# Reading a predicted minibinder interface on a MarR-family regulator

R88 is the residue to look at first. This arginine sits on a helix of the target, a MarR family winged helix-turn-helix transcriptional regulator from Alphaproteobacteria, and the starting 78-residue minibinder surrounded it with three acids: D57, D61 and E64. Nearby, the target's V84 offered a greasy patch beside the charged D82 and K83. Farther along, target residues Y30, A33, L34, S37 and L38 met the binder's first helix, while R41 and R45 faced the end of its third. Structures and binding changes alike are computed here; nobody measured them.

Target sequence: MKSQGSKDGVPPGHAKNAPQNFALEEFLPYRLALLSSLVSRSIQRLYTAEFDISIPEWRIVAILGSGGPMTANDIRGRAAMDKVQVSRAAAKLSDAGHIERRTDPADRRRTTLSLSPSGLNIYNHIVPMALEREAFLQSALSENERDDLIKLLEKLTKRAVDMTSKPVL

Starting binder: MNLLEMYYEMKVFLQMFISEGKSSEVIKKLKDILAEFKKTKSKYNKALNEGDDDEADEYLDEAEKLYDEFFKIVDENQ

In silico complex, binder last:
Amino acid sequence: MKSQGSKDGVPPGHAKNAPQNFALEEFLPYRLALLSSLVSRSIQRLYTAEFDISIPEWRIVAILGSGGPMTANDIRGRAAMDKVQVSRAAAKLSDAGHIERRTDPADRRRTTLSLSPSGLNIYNHIVPMALEREAFLQSALSENERDDLIKLLEKLTKRAVDMTSKPVL
Amino acid sequence: MNLLEMYYEMKVFLQMFISEGKSSEVIKKLKDILAEFKKTKSKYNKALNEGDDDEADEYLDEAEKLYDEFFKIVDENQ
């Protein structure tokens, strides 16, 4: 909870310089979030319609397809999913025959997950579809605009990383 | 699929509908679902932190149903 006398270390000059009229639909973080969500949902419809897999199931398939066999703990870190989410999605994929489990010989409490042949088939079908959707999105732009967009996104990402650093000026 | 990510996405689309002047009835429905999702997310996080994985799984299922209901309404009213 944040208050006017908060111990959160609000920098000097904060709040007093807030804009008088705020237009959320012009606020860059909102616009980026909306764009990302619209694109992600377009891709999601493709794989849920064709393969009847959910978003978290696709995240596991994509991580295993691109990164090879790994433990559930590795998947949690890479997918930003907690243990219950990973367990639920992995169980559904296993029940459908799309992933395989093997006990780690070095630690019998650890299970390594990998794509089965059917899971690899799903991965190999979805990746081209996702790339085609990306290309369609980018077709709204010229080659120069695409190059500029990449550079601009890189600049903003670097600045955003700086913003999450401790603000010691 | 992170519940925080789902919640944020729902908020973004609700704000889009408000900005586009969608009917007050549709906006009310979306607000009600979002409020219930927020409650369910809190219960999920509590169950997860307490190590009650079976209870957490039940709240995850409920949250996913609310998310699907929300976006069904969004899709029907675009």

Each candidate below was compared with the incumbent, the best design up to that point.

## 1. F13D, Y67M and D75F

In the binder's first helix, F13 packed against target S37, L38 and R41. On the third helix, Y67 lightly touched R41 and I55, and D75 formed salt bridges with R41 and R45. The mutations were F13→D, Y67→M and D75→F.

The triple variant's predicted grip on the target was looser than before, so the incumbent stayed. The new side chains had no reliable modelled positions. One likely cost was D75's negative charge, lost opposite two arginines, but the three changes can't be separated.

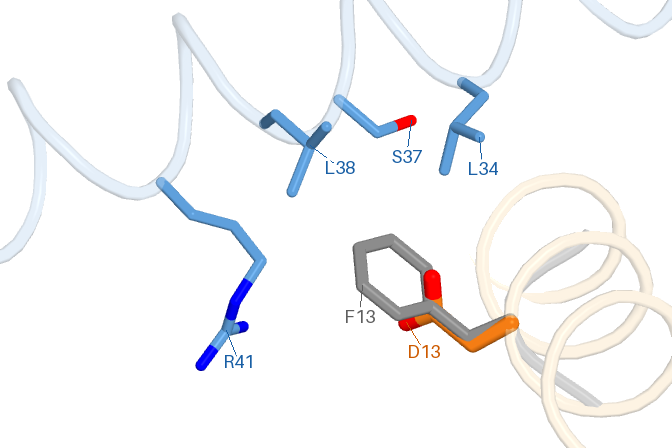
Binder mutation F13→D, old side chain gray and new one orange, laid onto the earlier design's pose near target L34, S37, L38 and R41 in blue. Dashes in these pictures mark polar contacts in a single prediction; the discussion ignores those that don't recur across predictions.

## 2. E5D

Binder E5, on helix 1, made a salt bridge with target R59. E5→D kept the acid but shortened it.

Predicted binding was flat vs. the incumbent, which stayed. D5 held no lasting contact, and two hydrogen bonds elsewhere also vanished from the model: N2 to the backbone of A80, and the M16 backbone to Y30. The R59 bridge probably contributed little.

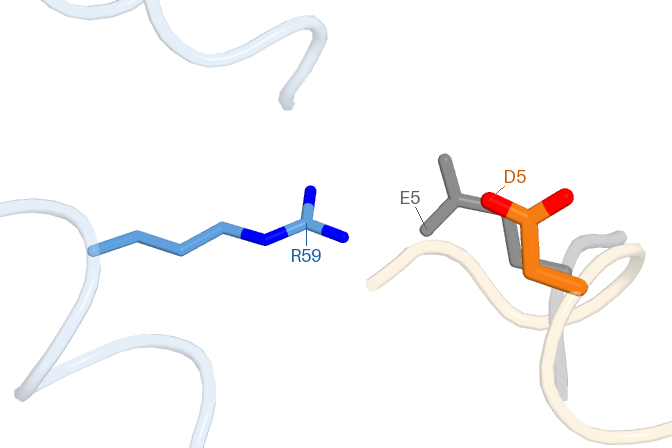
Binder mutation E5→D beside target R59.

## 3. E5D, M16Y and D57L

E5→D returned with two partners. M16, on helix 1, packed on target L34 and made a backbone hydrogen bond to Y30; it became Y. D57, on helix 3, was one of the three acids bridging R88; it became L.

The affinity probably rose above the incumbent's, and this candidate replaced it. Y16 kept both of M16's contacts, while L57 packed on V84 and R88. Since E5D alone had been flat, the gain likely came from M16Y, D57L or the combination. Leucine's nonpolar side chain plausibly suited V84, with D61 and E64 still there to answer R88's charge.

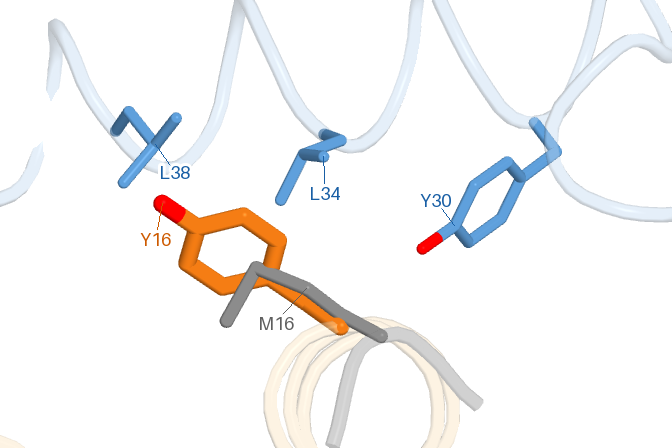
Binder mutation M16→Y near target Y30, L34 and L38.

## 4. L3I, L60K and E64A

L3 only grazed target Q85. L60, on helix 3, packed on V84, Q85 and R88, and E64 bridged R88. The mutations were L3→I, L60→K and E64→A.

The triple variant's predicted grip was far looser than before, and the incumbent stayed. None of the new side chains could be placed dependably. The likeliest problem was charge: a lysine was added near R88 while an acid was removed.

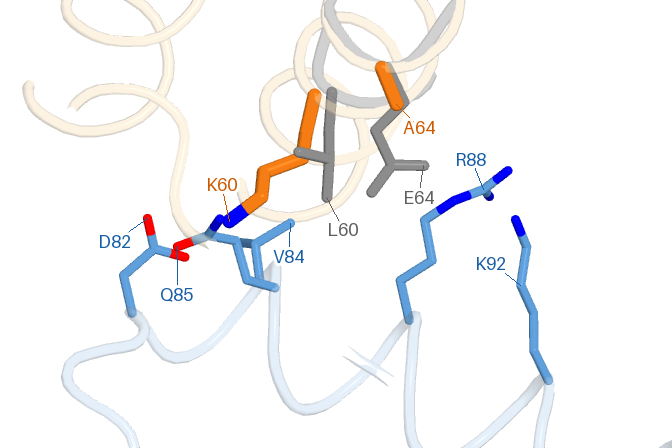
Binder mutations L60→K and E64→A, laid onto the earlier design's pose near target D82, V84, Q85, R88 and K92.

## 5. Y8T, V12T and E64K

Y8 packed on target A33, and V12 on Y30, A33 and L34, both from helix 1. E64 bridged R88. The mutations were Y8→T, V12→T and E64→K.

Predicted binding was well down vs. the incumbent, which stayed. T12 kept V12's neighbors, but T8 held nothing steadily, K64 merely brushed S54, and Q15 lost Y30. Reversing the charge at 64, close to R88, was probably costly, though the other two changes may share the blame.

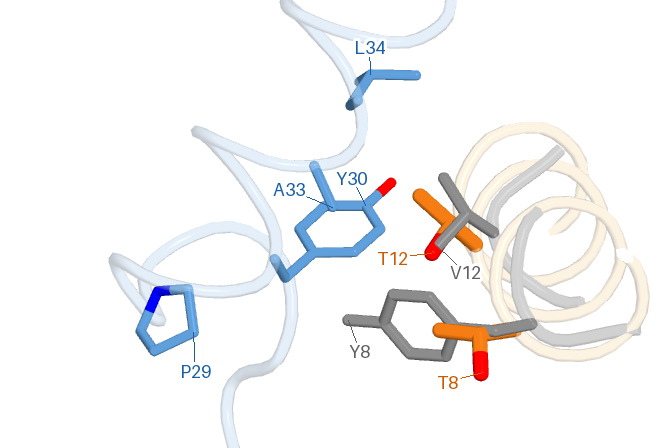
Binder mutations V12→T and Y8→T near target P29, Y30, A33 and L34.

## 6. E9S, Y44M and L57R

E9 packed on target S37. Y44, on helix 2, hydrogen-bonded to D82 and packed on D82 and V84. L57 packed on V84 and R88. The mutations were E9→S, Y44→M and L57→R.

The affinity probably sank far below the incumbent's, which stayed. The new contacts couldn't be modelled with confidence. R57 would have put a second positive charge near R88, a likely source of repulsion.

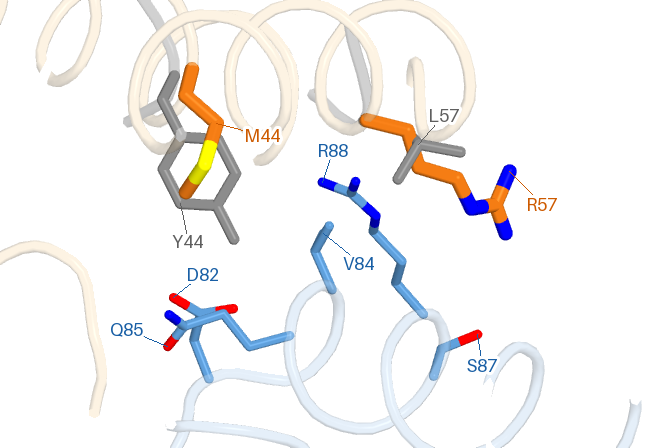
Binder mutations Y44→M and L57→R near target D82, V84, Q85, S87 and R88.

## 7. E9M, F13W and L60I

Here E9, on S37, became M; F13, on S37, L38 and R41, became W; and L60, on V84, Q85 and R88, became I.

The triple variant's predicted grip was looser than before, and the incumbent stayed. M9 kept S37, and W13 even added L34 and a hydrogen bond to S37. I60 lost V84, though A56 picked it up. Q15's packing on Y30 and Y16's backbone hydrogen bond to Y30 disappeared. With gains and losses mixed, the contacts don't settle the cause.

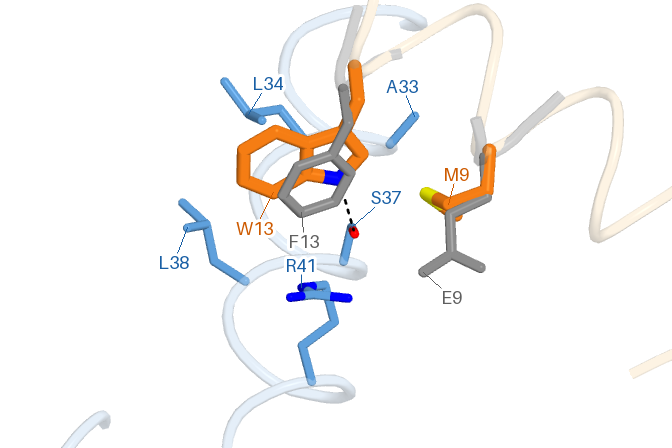
Binder mutations F13→W and E9→M near target A33, L34, S37, L38 and R41.

## 8. F13M, Q15N and Y16F

F13→M changed the same ring that packed on S37, L38 and R41. Q15→N shortened a side chain packed on target L24 and Y30. Y16→F removed only a hydroxyl from a residue packed on L34, whose backbone bonded to Y30.

Predicted binding was flat vs. the incumbent, which stayed. N15 and F16 kept their predecessors' contacts, while M13 touched L34, S37 and L38 only lightly. The hydroxyl at 16 was probably not essential.

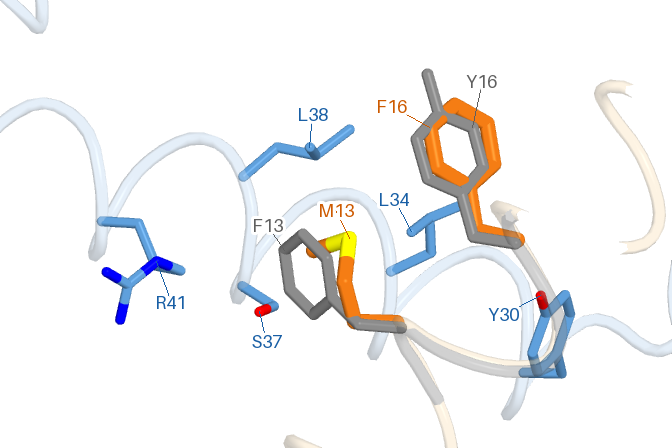
Binder mutations F13→M and Y16→F near target Y30, L34, S37, L38 and R41.

## 9. F71L

F71, on helix 3, packed on target R41. F71→L swapped the aromatic ring for a smaller nonpolar side chain.

The F71L variant's affinity probably rose above the incumbent's, and it took over. L71 still packed on R41, and neighboring D75 now packed on R45 too. That extra contact may have helped, but it is a thin explanation.

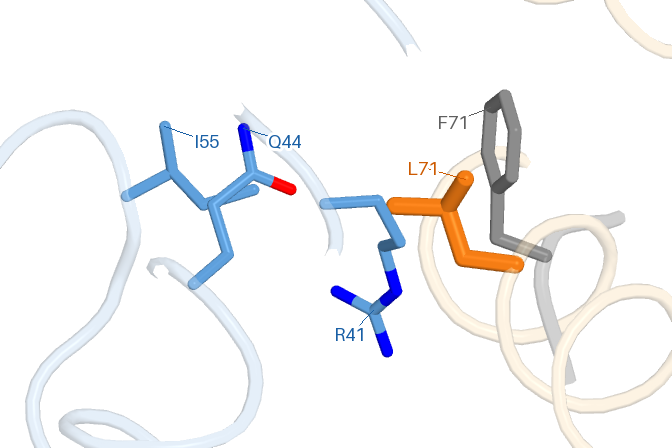
Binder mutation F71→L near target R41, Q44 and I55.

## 10. S19L

S19, at the far end of helix 1, packed on target E25. S19→L made it larger and nonpolar.

The S19L variant's predicted grip was looser than before, so the incumbent stayed. L19 actually reached more of the target, adding L24 and Y30 to E25, while Q15 lost Y30. The contacts alone don't explain the drop.

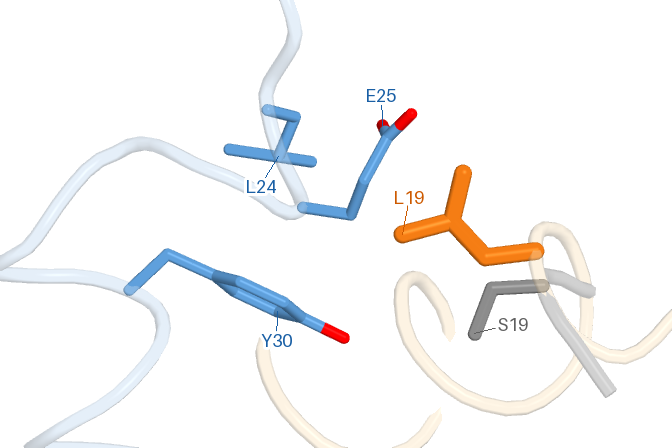
Binder mutation S19→L near target L24, E25 and Y30.

## 11. V12S

V12 packed on target A33 and L34 from the middle of helix 1. V12→S replaced that nonpolar side chain with a small polar one.

Predicted binding was far down vs. the incumbent, which stayed. S12 had no trustworthy placement. Serine probably couldn't replace valine's nonpolar contact with A33 and L34, and here no other mutation clouds the result.

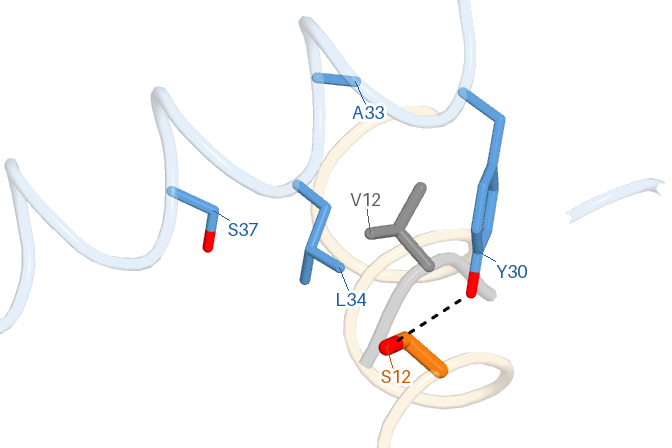
Binder mutation V12→S near target Y30, A33, L34 and S37.

## 12. M1I, L60W and D61Y

M1 packed on target R59 and made a backbone hydrogen bond to Q85. L60 packed on V84, Q85 and R88, and D61 bridged R88. The mutations were M1→I, L60→W and D61→Y.

The affinity probably sank far below the incumbent's, which stayed. The replacements had no clear modelled contacts. Tyrosine at 61 couldn't supply the negative charge that had paired with R88, a plausible part of the loss.

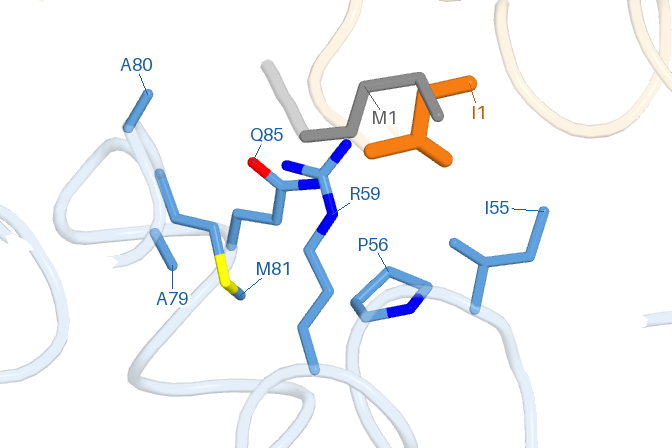
Binder mutation M1→I near target I55, P56, R59, A79, A80, M81 and Q85.

## 13. S19L, L48Y and Q78L

S19→L came back with company. L48, on helix 2, packed on target D82 and V84 and became Y. Q78, at the binder's tail, just reached L38 and became L.

The triple variant's predicted grip was no tighter or looser than before, so the incumbent stayed. Y48 added K83 to its contacts, L78 packed on L38, and L19 touched E25 and Y30, while E9 lost S37. Because S19L alone had been worse, the other two mutations may have offset it.

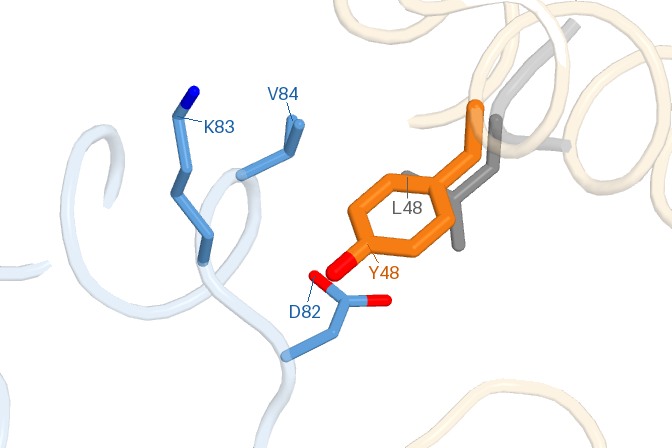
Binder mutation L48→Y near target D82, K83 and V84.

## 14. Q15K, S19K and Y67M

Q15 packed on target L24 and Y30, S19 on E25, and Y67 on I55. The mutations were Q15→K, S19→K and Y67→M.

Predicted binding was far down vs. the incumbent, which stayed. K15 gained a salt bridge with E25, and E9 gained one with R41, but K19 found no stable partner and M67 lost I55. V12, F13 and Y16 each lost a contact as well. The new charge pairs probably didn't repay the lost packing.

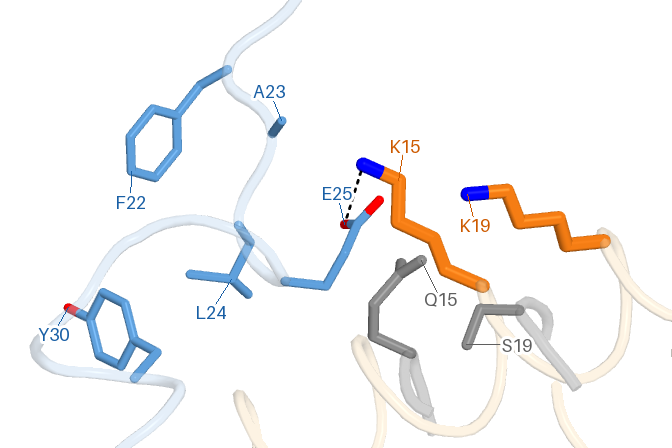
Binder mutations Q15→K and S19→K near target F22, A23, L24, E25 and Y30.

## 15. L3A, Y16L and Y44H

L3 grazed target Q85, Y16 packed on L34 with its backbone bonded to Y30, and Y44 both hydrogen-bonded to D82 and packed on D82 and V84. The mutations were L3→A, Y16→L and Y44→H.

The affinity probably sank far below the incumbent's, which stayed. A3 and L16 kept the old contacts, and D5 even bridged R59. H44 kept its hydrogen bond but lost the packing, so tyrosine's larger aromatic side chain probably mattered at 44.

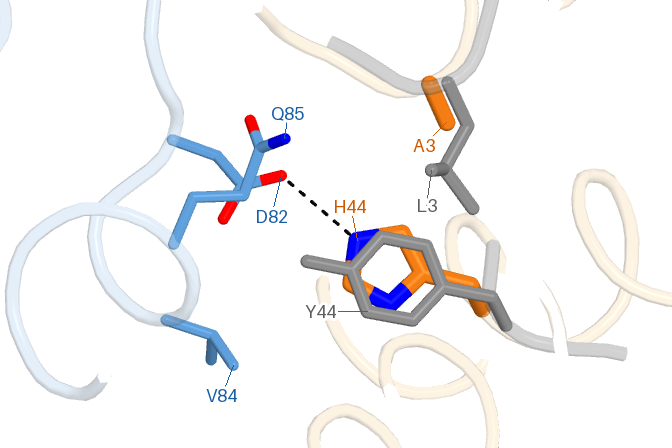
Binder mutations Y44→H and L3→A near target D82, V84 and Q85.

## 16. E9Q, Y67V and L71Q

E9 packed on target S37, Y67 on I55, and L71 on R41. The mutations were E9→Q, Y67→V and L71→Q.

The triple variant's predicted grip was far looser than before, and the incumbent stayed. Q9 and Q71 made only glancing contact, V67 lost I55, and D75 no longer packed on R45. Lost packing along helix 3 is the likely reason, with no single mutation to blame.

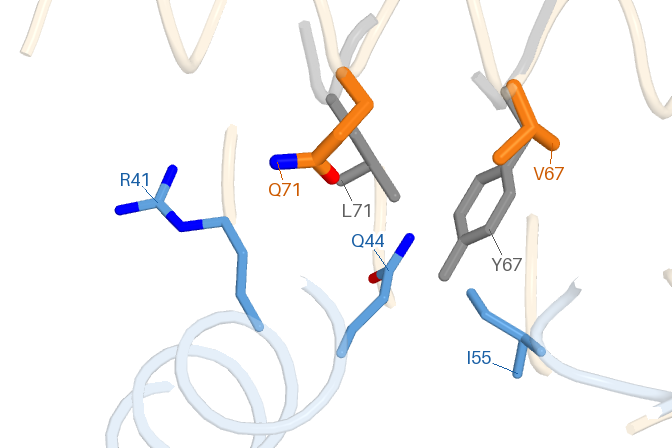
Binder mutations L71→Q and Y67→V near target R41, Q44 and I55.

## 17. L60E, Y67N and D75W

L60 packed on target V84, Q85 and R88, Y67 on I55, and D75 bridged R41 and R45. The mutations were L60→E, Y67→N and D75→W.

Predicted binding was far down vs. the incumbent, which stayed. No new contact could be assigned reliably. As with D75F earlier, an uncharged ring replaced the acid facing two arginines, which probably hurt.

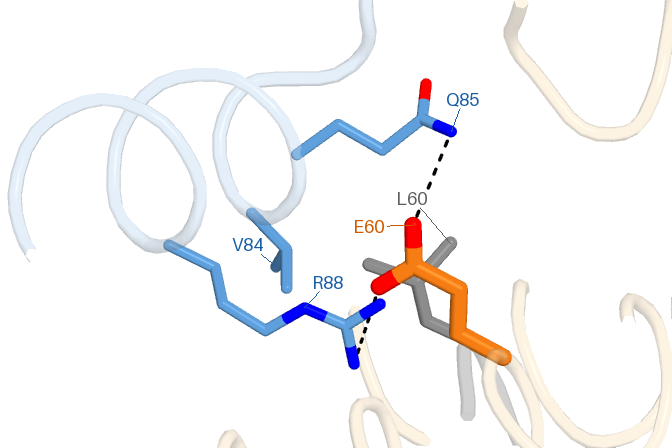
Binder mutation L60→E near target V84, Q85 and R88.

## 18. L48Y, E58I and Q78L

L48→Y and Q78→L returned without S19L. L48 packed on target D82 and V84, and Q78 barely met L38. The third mutation, E58→I, altered a helix 3 residue with no lasting target contact.

The affinity probably rose above the incumbent's, and this candidate replaced it. Y48 again packed on D82, K83 and V84, and L78 on L38. The added packing likely helped; I58 touched nothing steadily, so its contribution is unexplained.

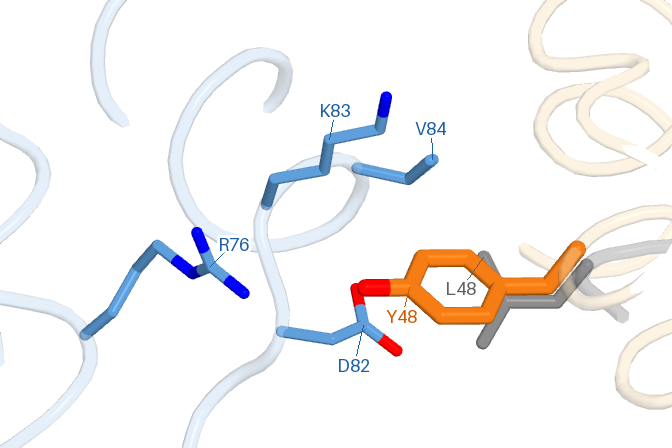
Binder mutation L48→Y near target R76, D82, K83 and V84.

This last candidate was the overall best, with predicted binding far above the starting design's. It carried E5D, M16Y, L48Y, D57L, E58I, F71L and Q78L.

Final binder: MNLLDMYYEMKVFLQYFISEGKSSEVIKKLKDILAEFKKTKSKYNKAYNEGDDDEALIYLDEAEKLYDEFLKIVDENL

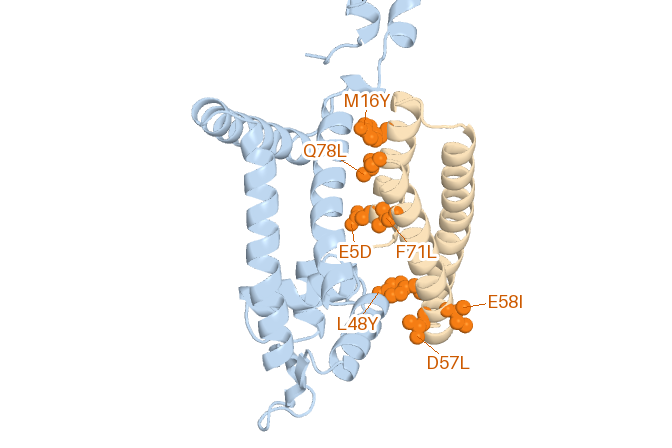
The whole final complex, target pale blue and binder pale orange, with side chains that differ from the start shown as orange spheres.

## What this target wants from a binder

The predictions favor a nonpolar side chain at binder position 12, against target A33 and L34. V12S is the clearest evidence, as it failed alone. Position 13 seems to suit phenylalanine and may tolerate methionine; position 16 worked as tyrosine or phenylalanine.

Around V84 and R88, they favor leucine at 57 and 60, with acids kept at 61 and 64. Positive charge at 57, 60 or 64 appeared only in candidates that fell far behind. Tyrosines at 44 and 48 suit the D82–V84 stretch, the first combining a hydrogen bond with packing.

At the other end, the predictions favor tyrosine at 67 near I55, leucine at 71 against R41, and an acid at 75 for R41 and R45. Leucine at 78 looks useful against L38. Position 5 can be a shorter acid at no predicted cost, while S19 is better not changed to leucine.

Much of this rests on mutations made together, so only E5D, F71L, S19L and V12S speak for themselves. More contacts didn't guarantee better predicted binding either: S19L gained neighbors and still lost ground.